The surface this binder covers, on a tyrosine recombinase from Klebsiella, is built mostly from helices and loops, with a short stretch of strand. It mixes aromatic and aliphatic side chains with many lysines and arginines. The binder is a 64-residue miniprotein with an acidic opening loop and two helices.

Target sequence: MPAIKGKTMTNNADIKKRNFLTQNEIESLLKAADTGLYAARNYCLTLLCFIHGLRASEICRLRISDIDLAARCVYIHRLKKGFSTTHPLLEKEIHALKRWLAIRSSWPQAASEWLFLSRKGNPLSRQQFYQIIASSGDLADYRWRSTHTCCVTPVALRWPIWGSIPV

Starting binder: DDDDDPELSDEQMSYIPRLLFELQAQRFLEMLEKADGEEREEIWKFFQQMYAAFWEELQEDLED

Structure prediction before any mutation:
């Protein structure tokens, strides 16, 4: 059994240092996504992914009708027994969406209901989503195999086990 | 054609989705540390939904 007994709380300075590194990594991925011919799409989908905690399939299944720019919200369809809810959009997300939608209007299959399209106008696939993310990480020199992920994984797995503390 | 771009390798698919999730999770954990009251409860709900969605995708990827 993993020993939680005797675990020392990480001091606040260490926690703040970790938070700063993660924020820099996300900003670097967003900056990398905002490059090249498909910057408007790639930046927008990456931004929505991080702000709303969306998995690949949820990004790929977003519809134009799920976006309400006037009300500044997006409807998130959670699969299976998850609760589908409306999330507020931040100002930077509104700008990214307007930028992408303007460019999207000239893409093949612009009449499609799907928010994110491939270069040929097909609905974006999970594989293509991960290709976009991986390419942004490579361009940002993000070390996908770095020890940073080891630190995050144990914490993330612990929350569901100890998840009686929403406080 | 552009939709004919090479798929991610089996090696990349072994870690890219997990590493992306871990980065997303760390962001939400940082938000939890800064929040209190109803805001903290709301962020916790989002984190639970995100983790459940990731777990479902992981199980689907393991099935043949």
């Amino acid at each position: 059994m993993p020993a939680i007994k005797g675990k020392t709380m990480t001091n606040n300075a260490d926690i703040k240092k970790r938070n700063f590194l993660t924020q820099n990594e996300i900003e670097s991925l967003l900056k990398a996504a905002d490059t090249g011919l498909y910057a408007a799409r790639n930046y927008c989908l990456t931004l929505l992914c991080f702000i709303h905690g969306l998995r690949a399939s949820e990004i790929c299944r977003l519809r134009i009708s799920d976006i309400d720019l006037a009300a500044r919200c997006v409807y998130i369809h959670r699969l299976k027994k998850g609760f589908s809810t409306t999330h507020p959009l931040l100002e930077k997300e509104i700008h990214a969406l307007k930028r992408w939608l303007a460019i999207r209007s000239s893409w093949p299959q612009a009449a499609s209901e799907w928010l994110f399209l491939s270069r040929k106008g097909n609905p974006l696939s999970r594989q293509q989503f991960y290709q976009i993310i991986a390419s942004s990480g490579d361009l940002a020199d993000y070390r996908w195999r770095s020890t940073h992920t080891c630190c995050v994984t144990p914490v993330a797995l612990r929350w569901p086990i100890w998840g009686s503390i929403p406080v | 054609d552009d939709d004919d771009d090479p798929e991610l390798s089996d090696e990349q698919m072994s870690y890219i989705p997990r590493l992306l999730f871990e980065l997303q999770a760390q962001r939400f954990l940082e938000m939890l540390e800064k929040a209190d009251g109803e805001e903290r409860e709301e962020i916790w709900k989002f984190f639970q939904q995100m983790y459940a969605a990731f777990w479902e995708e992981l199980q689907e990827d393991l099935e043949d």

All structures and shifts in binding described here are computed, not measured. Each candidate is compared with the working design, the best so far, and its changes are dropped unless said to be carried forward. Changed residues belong to the binder and their contact partners to the target.

The first candidate is F46→H + Q49→E, in the second helix, where F46 rests on H87 and Q49 grazes R78 and F83. The predicted binding outlook is positive, and both changes carry forward. H46 keeps the H87 contact, while E49 forms a salt bridge with R78. That charge pairing plausibly helps, though the changes are not tested separately.

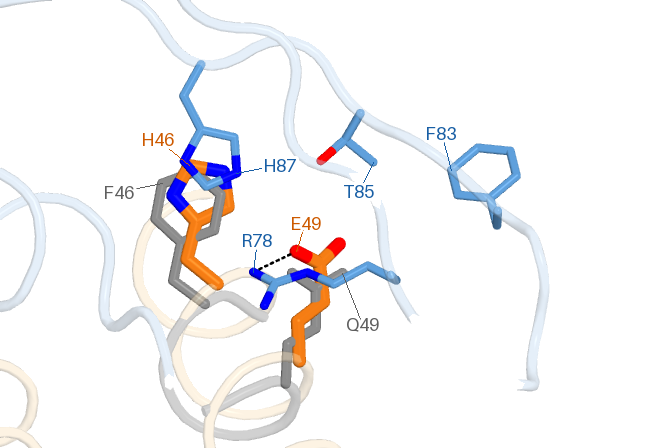
Q49→E and F46→H near target R78, F83, T85 and H87, with old side chains gray, new ones orange and target residues blue. Only one of the repeated predictions is pictured each time, with dashes for its possible hydrogen bonds; the text goes by what most predictions agree on, which may be fewer bonds.

In K34→N + E57→T + L58→R, only E57, in the second helix, starts with steady partners, forming salt bridges with R55 and R126. The complex is predicted to be tighter, and all three changes carry forward. T57 hydrogen-bonds to R55, while N34 and R58 make no steady contact. Since salt bridges are lost, the contacts do not explain the gain.

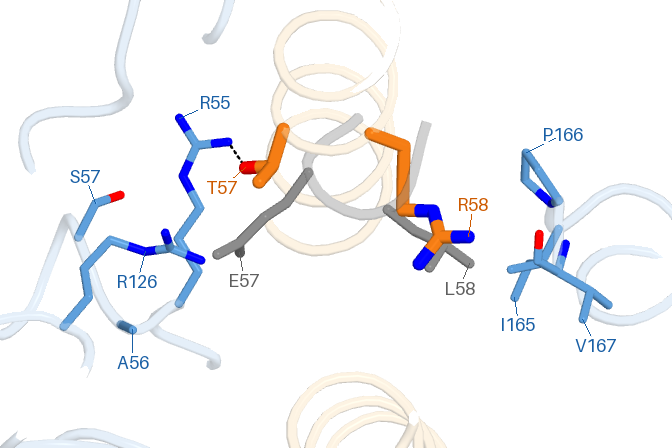
E57→T and L58→R near target R55 and R126.

D1→I + M13→I + Y15→E alters the opening loop, where D1 pairs with R119, and the first helix, where M13 touches Y130 and Y15 touches W144. With these changes, predicted binding goes down. The binder shifts, I1 and E15 have no steady partners, and I13 only brushes the target. Losing the loop's charge pair may contribute.

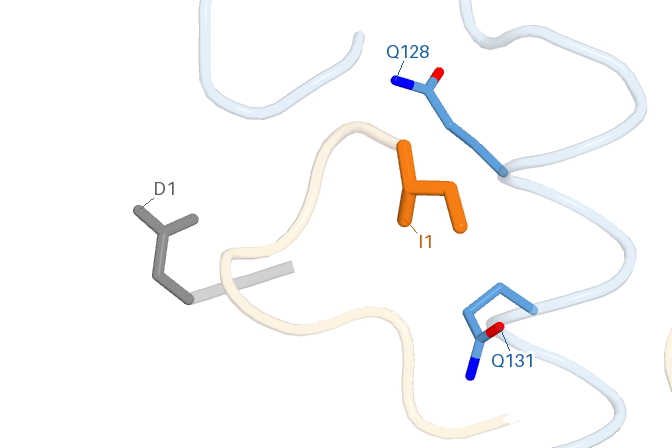
D1→I near target Q128 and Q131, with the old binder laid onto the new pose.

F47→Y + E49→Y replaces a phenylalanine without steady contacts and the glutamate that now engages R78, T85 and H87. For predicted binding, this is strongly detrimental. In a shifted pose, Y47 hydrogen-bonds to the A156 backbone and Y49 to E58. A bulky, neutral ring probably substitutes poorly for a carboxylate beside R78.

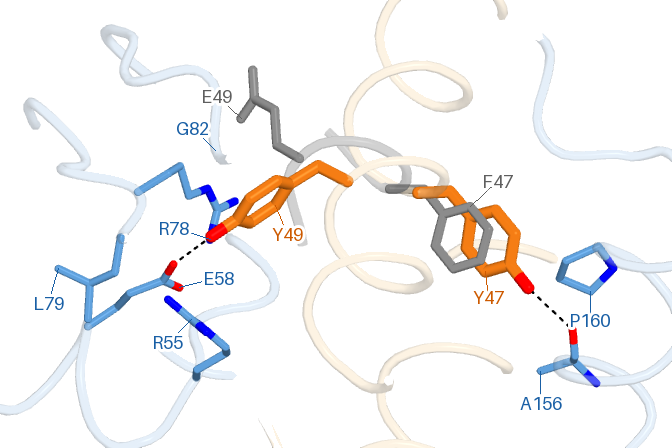
E49→Y and F47→Y near target E58, R78, G82 and A156.

F21→L + E22→V + E60→D changes two first-helix residues lacking steady partners and shortens the acid paired with K80. The predicted outlook is sharply negative. No reliable pose emerges, so the cause is uncertain, although aspartate has less reach than glutamate and valine is less suited to a helix.

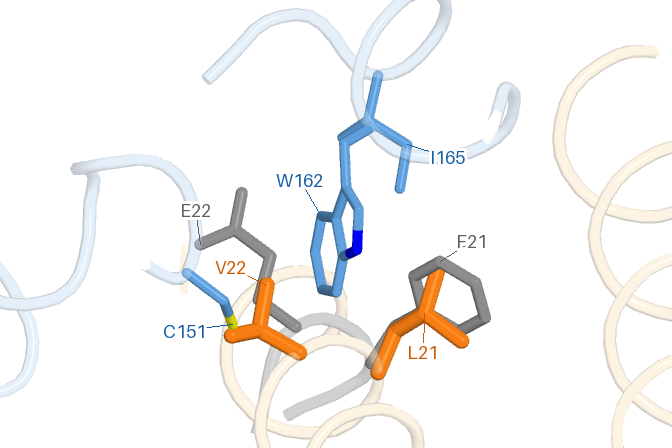
E22→V and F21→L near target C151, W162 and I165.

In L23→E + R58→K, the first-helix leucine lies against T22, I26 and F50, while R58 has no steady partner. The complex is expected to be much looser. The binder cannot be placed with confidence. Pressing a charge against hydrophobic I26 and F50 seems a likelier cause than exchanging one basic residue for another.

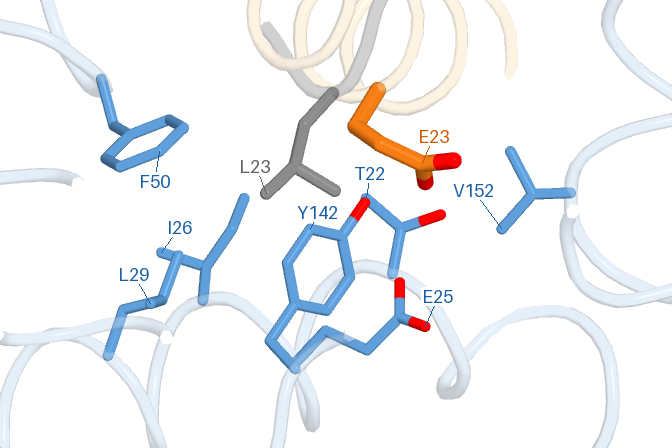
L23→E near target T22, I26 and F50, with the variant laid onto the earlier pose.

L19→Y + Y51→H changes a residue in each helix, touching W144 and I165 respectively. Predicted binding falls steeply. Y19 keeps W144 and hydrogen-bonds to E25, but H51 has no steady contact, and the binder's L20 loses I133. The added polar bond apparently cannot offset the lost hydrophobic packing.

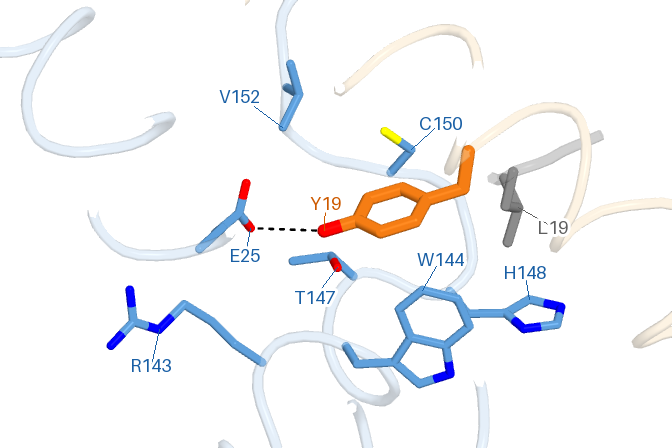
L19→Y near target E25 and W144.

L23→H + W55→L revisits the leucine on T22, I26 and F50 and replaces a tryptophan without steady target contact. The pair is computed to be very detrimental. H23 still meets I26 and F50, but the binder shifts and its I16 loses W144. This site may prefer a nonpolar side chain, though W55 could also support the binder's fold.

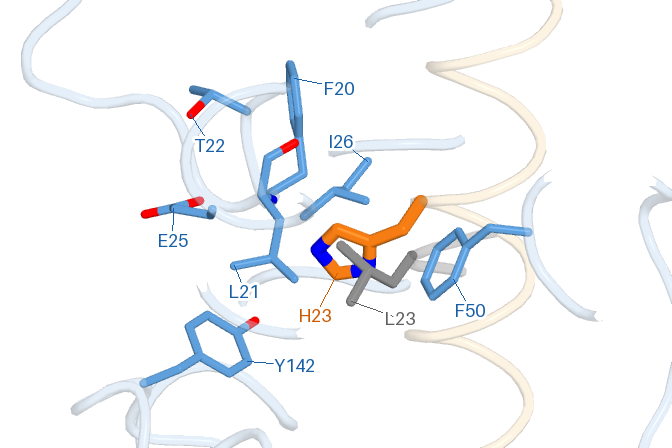
L23→H near target T22, I26 and F50.

L8→F + R18→H involves a loop leucine that lies on Q127, Y130 and Q131 and hydrogen-bonds to Q127 through its backbone; R18 has no steady partner. The modelled outlook is strongly negative. F8 sits on A134 instead, H18 grazes C151, and the binder's D2 loses its R41 salt bridge. The larger ring may dislodge the loop.

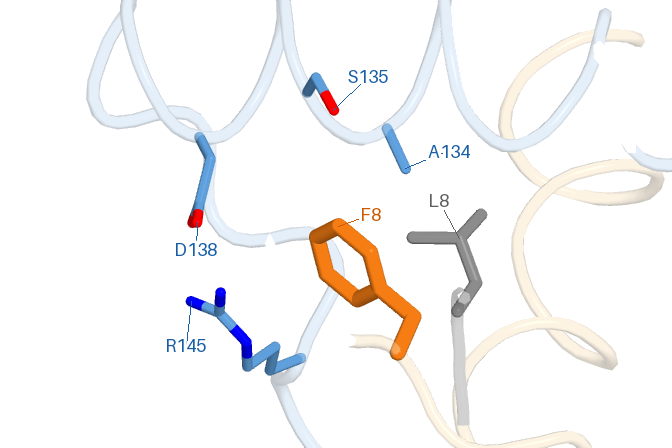
L8→F near target A134 and D138, with the old binder laid onto the new pose.

L8→E + A25→S + F28→K replaces that same leucine, an alanine without steady contacts, and a first-helix ring resting on H52 and G53. A far looser complex is predicted. No dependable pose is found, perhaps because charges now occupy two nonpolar contact positions.

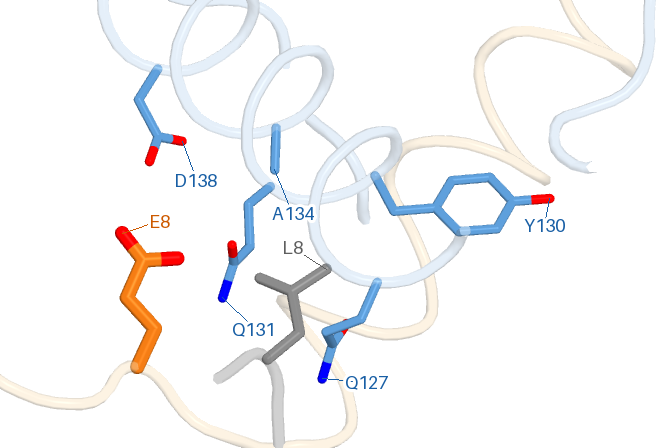
L8→E near target Q127, Y130 and Q131, with the variant laid onto the earlier pose.

M50→L + E56→D alters the second helix, where M50 covers G53 and E56 pairs with R55 while also engaging K80 and K81. Expected binding drops sharply. The pose shifts, L50 stays on G53, and D56 retains only K80. The shorter acid may be unable to span this basic patch.

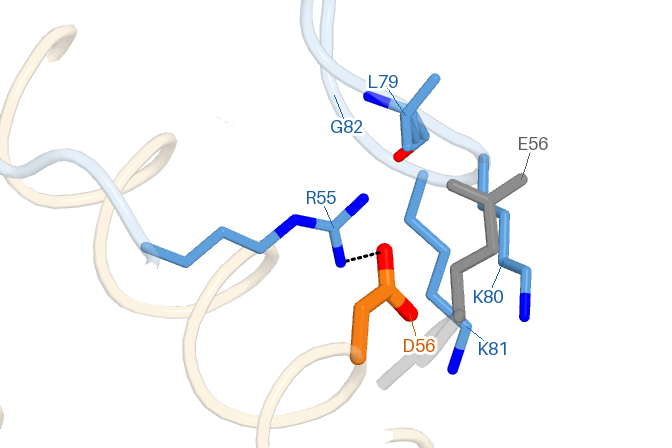
E56→D near target R55, K80 and K81.

L19→M + Q26→A + M50→A changes the residues lying on W144, on T22 and V152, and on G53, respectively. For predicted binding, the combination is highly detrimental. M19 adds R145 and H148, and A50 keeps G53, but A26 barely reaches its partners. The small alanines may leave the interface underfilled.

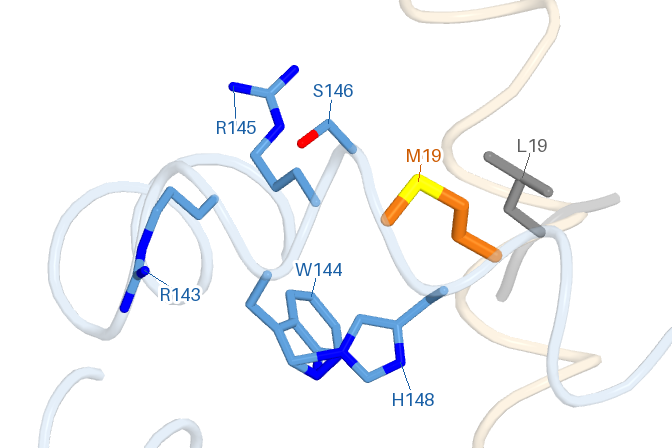
L19→M near target W144, R145 and H148.

In Y15→H + E30→N, both in the first helix, Y15 touches W144, while E30 touches N19 and hydrogen-bonds to T22. The predicted outlook is neutral. The pose shifts, H15 skims R145, and N30 hydrogen-bonds to N19. One polar bond may compensate for another, and the tyrosine appears dispensable.

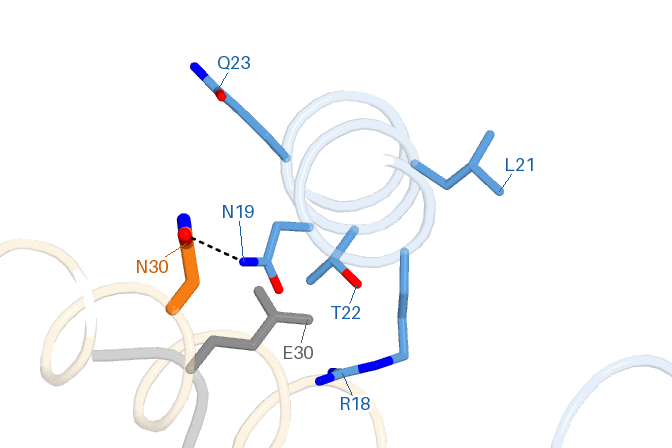
E30→N near target N19 and T22.

L8→K + E60→F replaces the leucine on Q127, Y130 and Q131 and the glutamate paired with K80. The complex is predicted to be much looser. There is no trustworthy pose, and either charging the loop's packing residue or removing the salt bridge could be responsible.

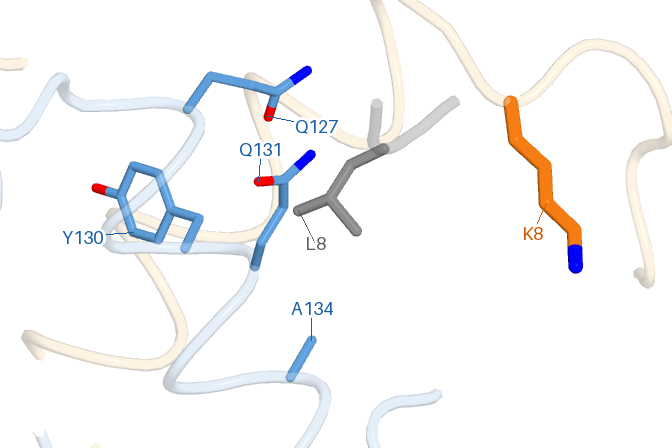
L8→K near target Q127, Y130 and Q131, with the variant laid onto the earlier pose.

R40→A + A53→V changes an arginine with no steady partner and a second-helix alanine that touches R55 and hydrogen-bonds to it through the backbone. Modelled binding goes down. V53 touches R55 and R78, but the hydrogen bond is gone, suggesting that a branched side chain crowds this close approach.

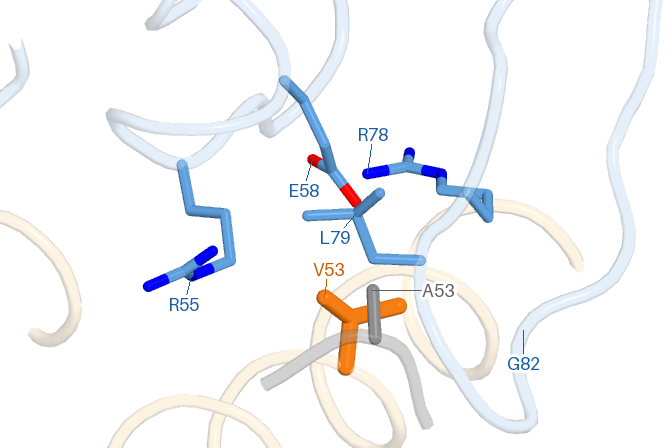
A53→V near target R55 and R78.

L29→K + E30→S + T57→E affects packing on W159 and hydrogen bonds to T22 and R55, respectively. The predicted effect is detrimental. K29 moves to V155, S30 only touches N19, and E57 regains its R126 salt bridge. That bridge apparently does not make up for the lost packing and hydrogen bonds.

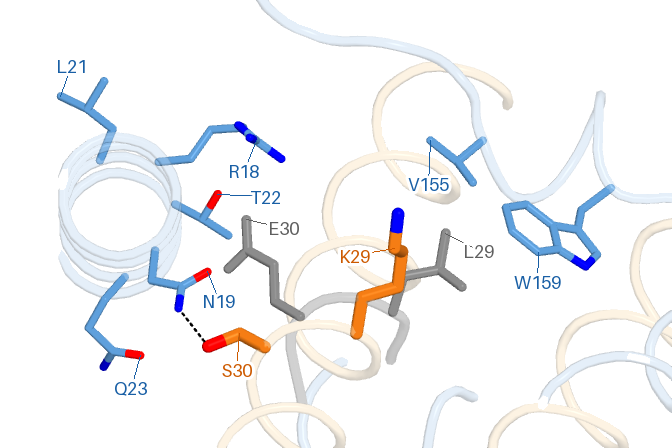
E30→S and L29→K near target N19, T22, V155 and W159.

In D3→F + R27→S, the loop aspartate hydrogen-bonds to S118, Q128 and the K120 backbone. The first-helix arginine lies across I26, F50 and I51 and bonds to the F50 backbone. The predicted outlook is positive, and both changes carry forward. F3 nestles among S118, L124, Q128, Q131 and I132, S27 hydrogen-bonds to Q23, and the binder's D2 gains a bond to Y38. Burying a ring against L124 and I132 plausibly helps, though S27 may share the credit.

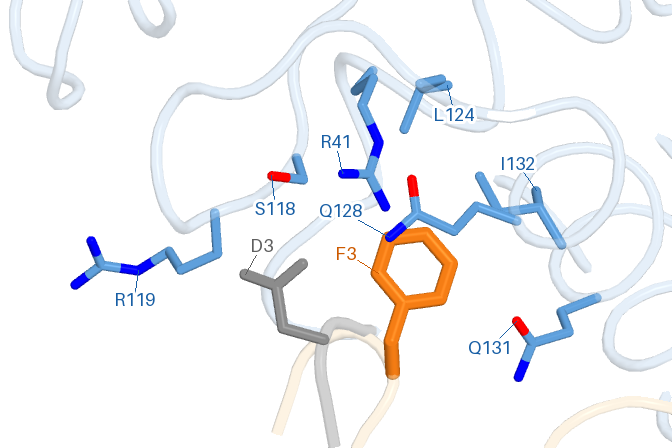
D3→F near target S118, L124, Q128, Q131 and I132.

Y15→S + E22→R replaces the tyrosine now on W144 and R145 and a glutamate without steady contacts. The complex is predicted to be about as tight as before. S15 only grazes R145, and R22 only grazes C150, suggesting that both positions are peripheral.

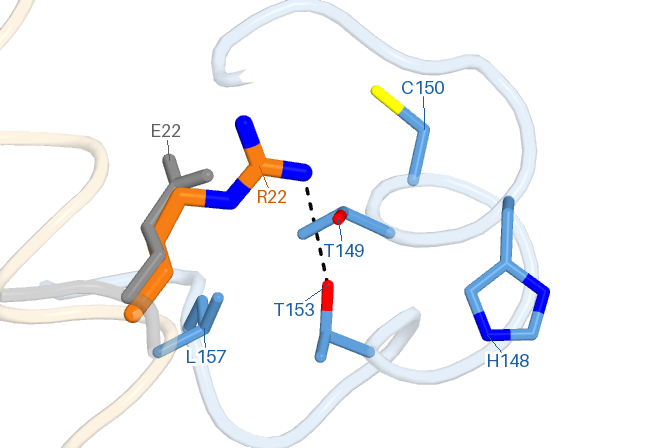
E22→R near target H148, T149 and C150.

The best design combines D3→F + R27→S + K34→N + F46→H + Q49→E + E57→T + L58→R. It is predicted to bind far better than the starting binder, with a confidently modelled interface.

Final binder: DDFDDPELSDEQMSYIPRLLFELQAQSFLEMLENADGEEREEIWKHFQEMYAAFWETRQEDLED

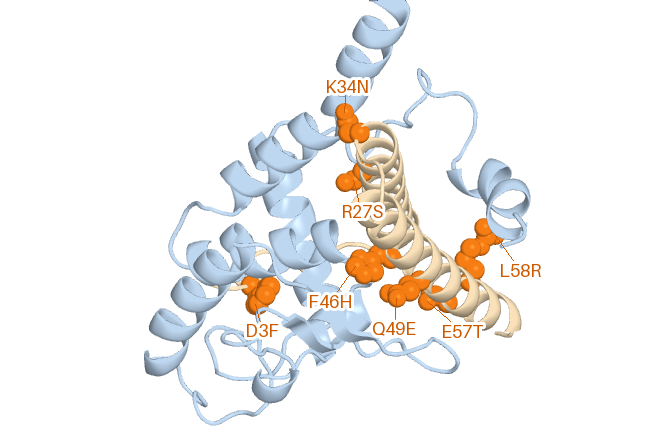
The final complex, with the target pale blue, the binder pale orange and side chains that differ from the start as orange spheres.

Because changes come in groups, lessons about single positions remain inferences. The predictions favor a binder with an aromatic ring at position 3 against target L124 and I132, leucine at 8 against Y130, and leucine at 19 and 23 against W144 and the I26/F50 patch. The binder's L20 and Q24, never varied, add hydrophobic packing and hydrogen bonds to the target backbone. Along the second helix, the predictions favor glutamates at 49, 56 and 60 facing the target's basic R78, K80 and K81, with methionine at 50, a small alanine at 53 and threonine at 57 beside target R55. Binder position 15 tolerates smaller polar residues. The predictions disfavor charges at packing positions 8, 23, 28 and 29, added bulk at 8 or 53, and shortening the glutamates to aspartate.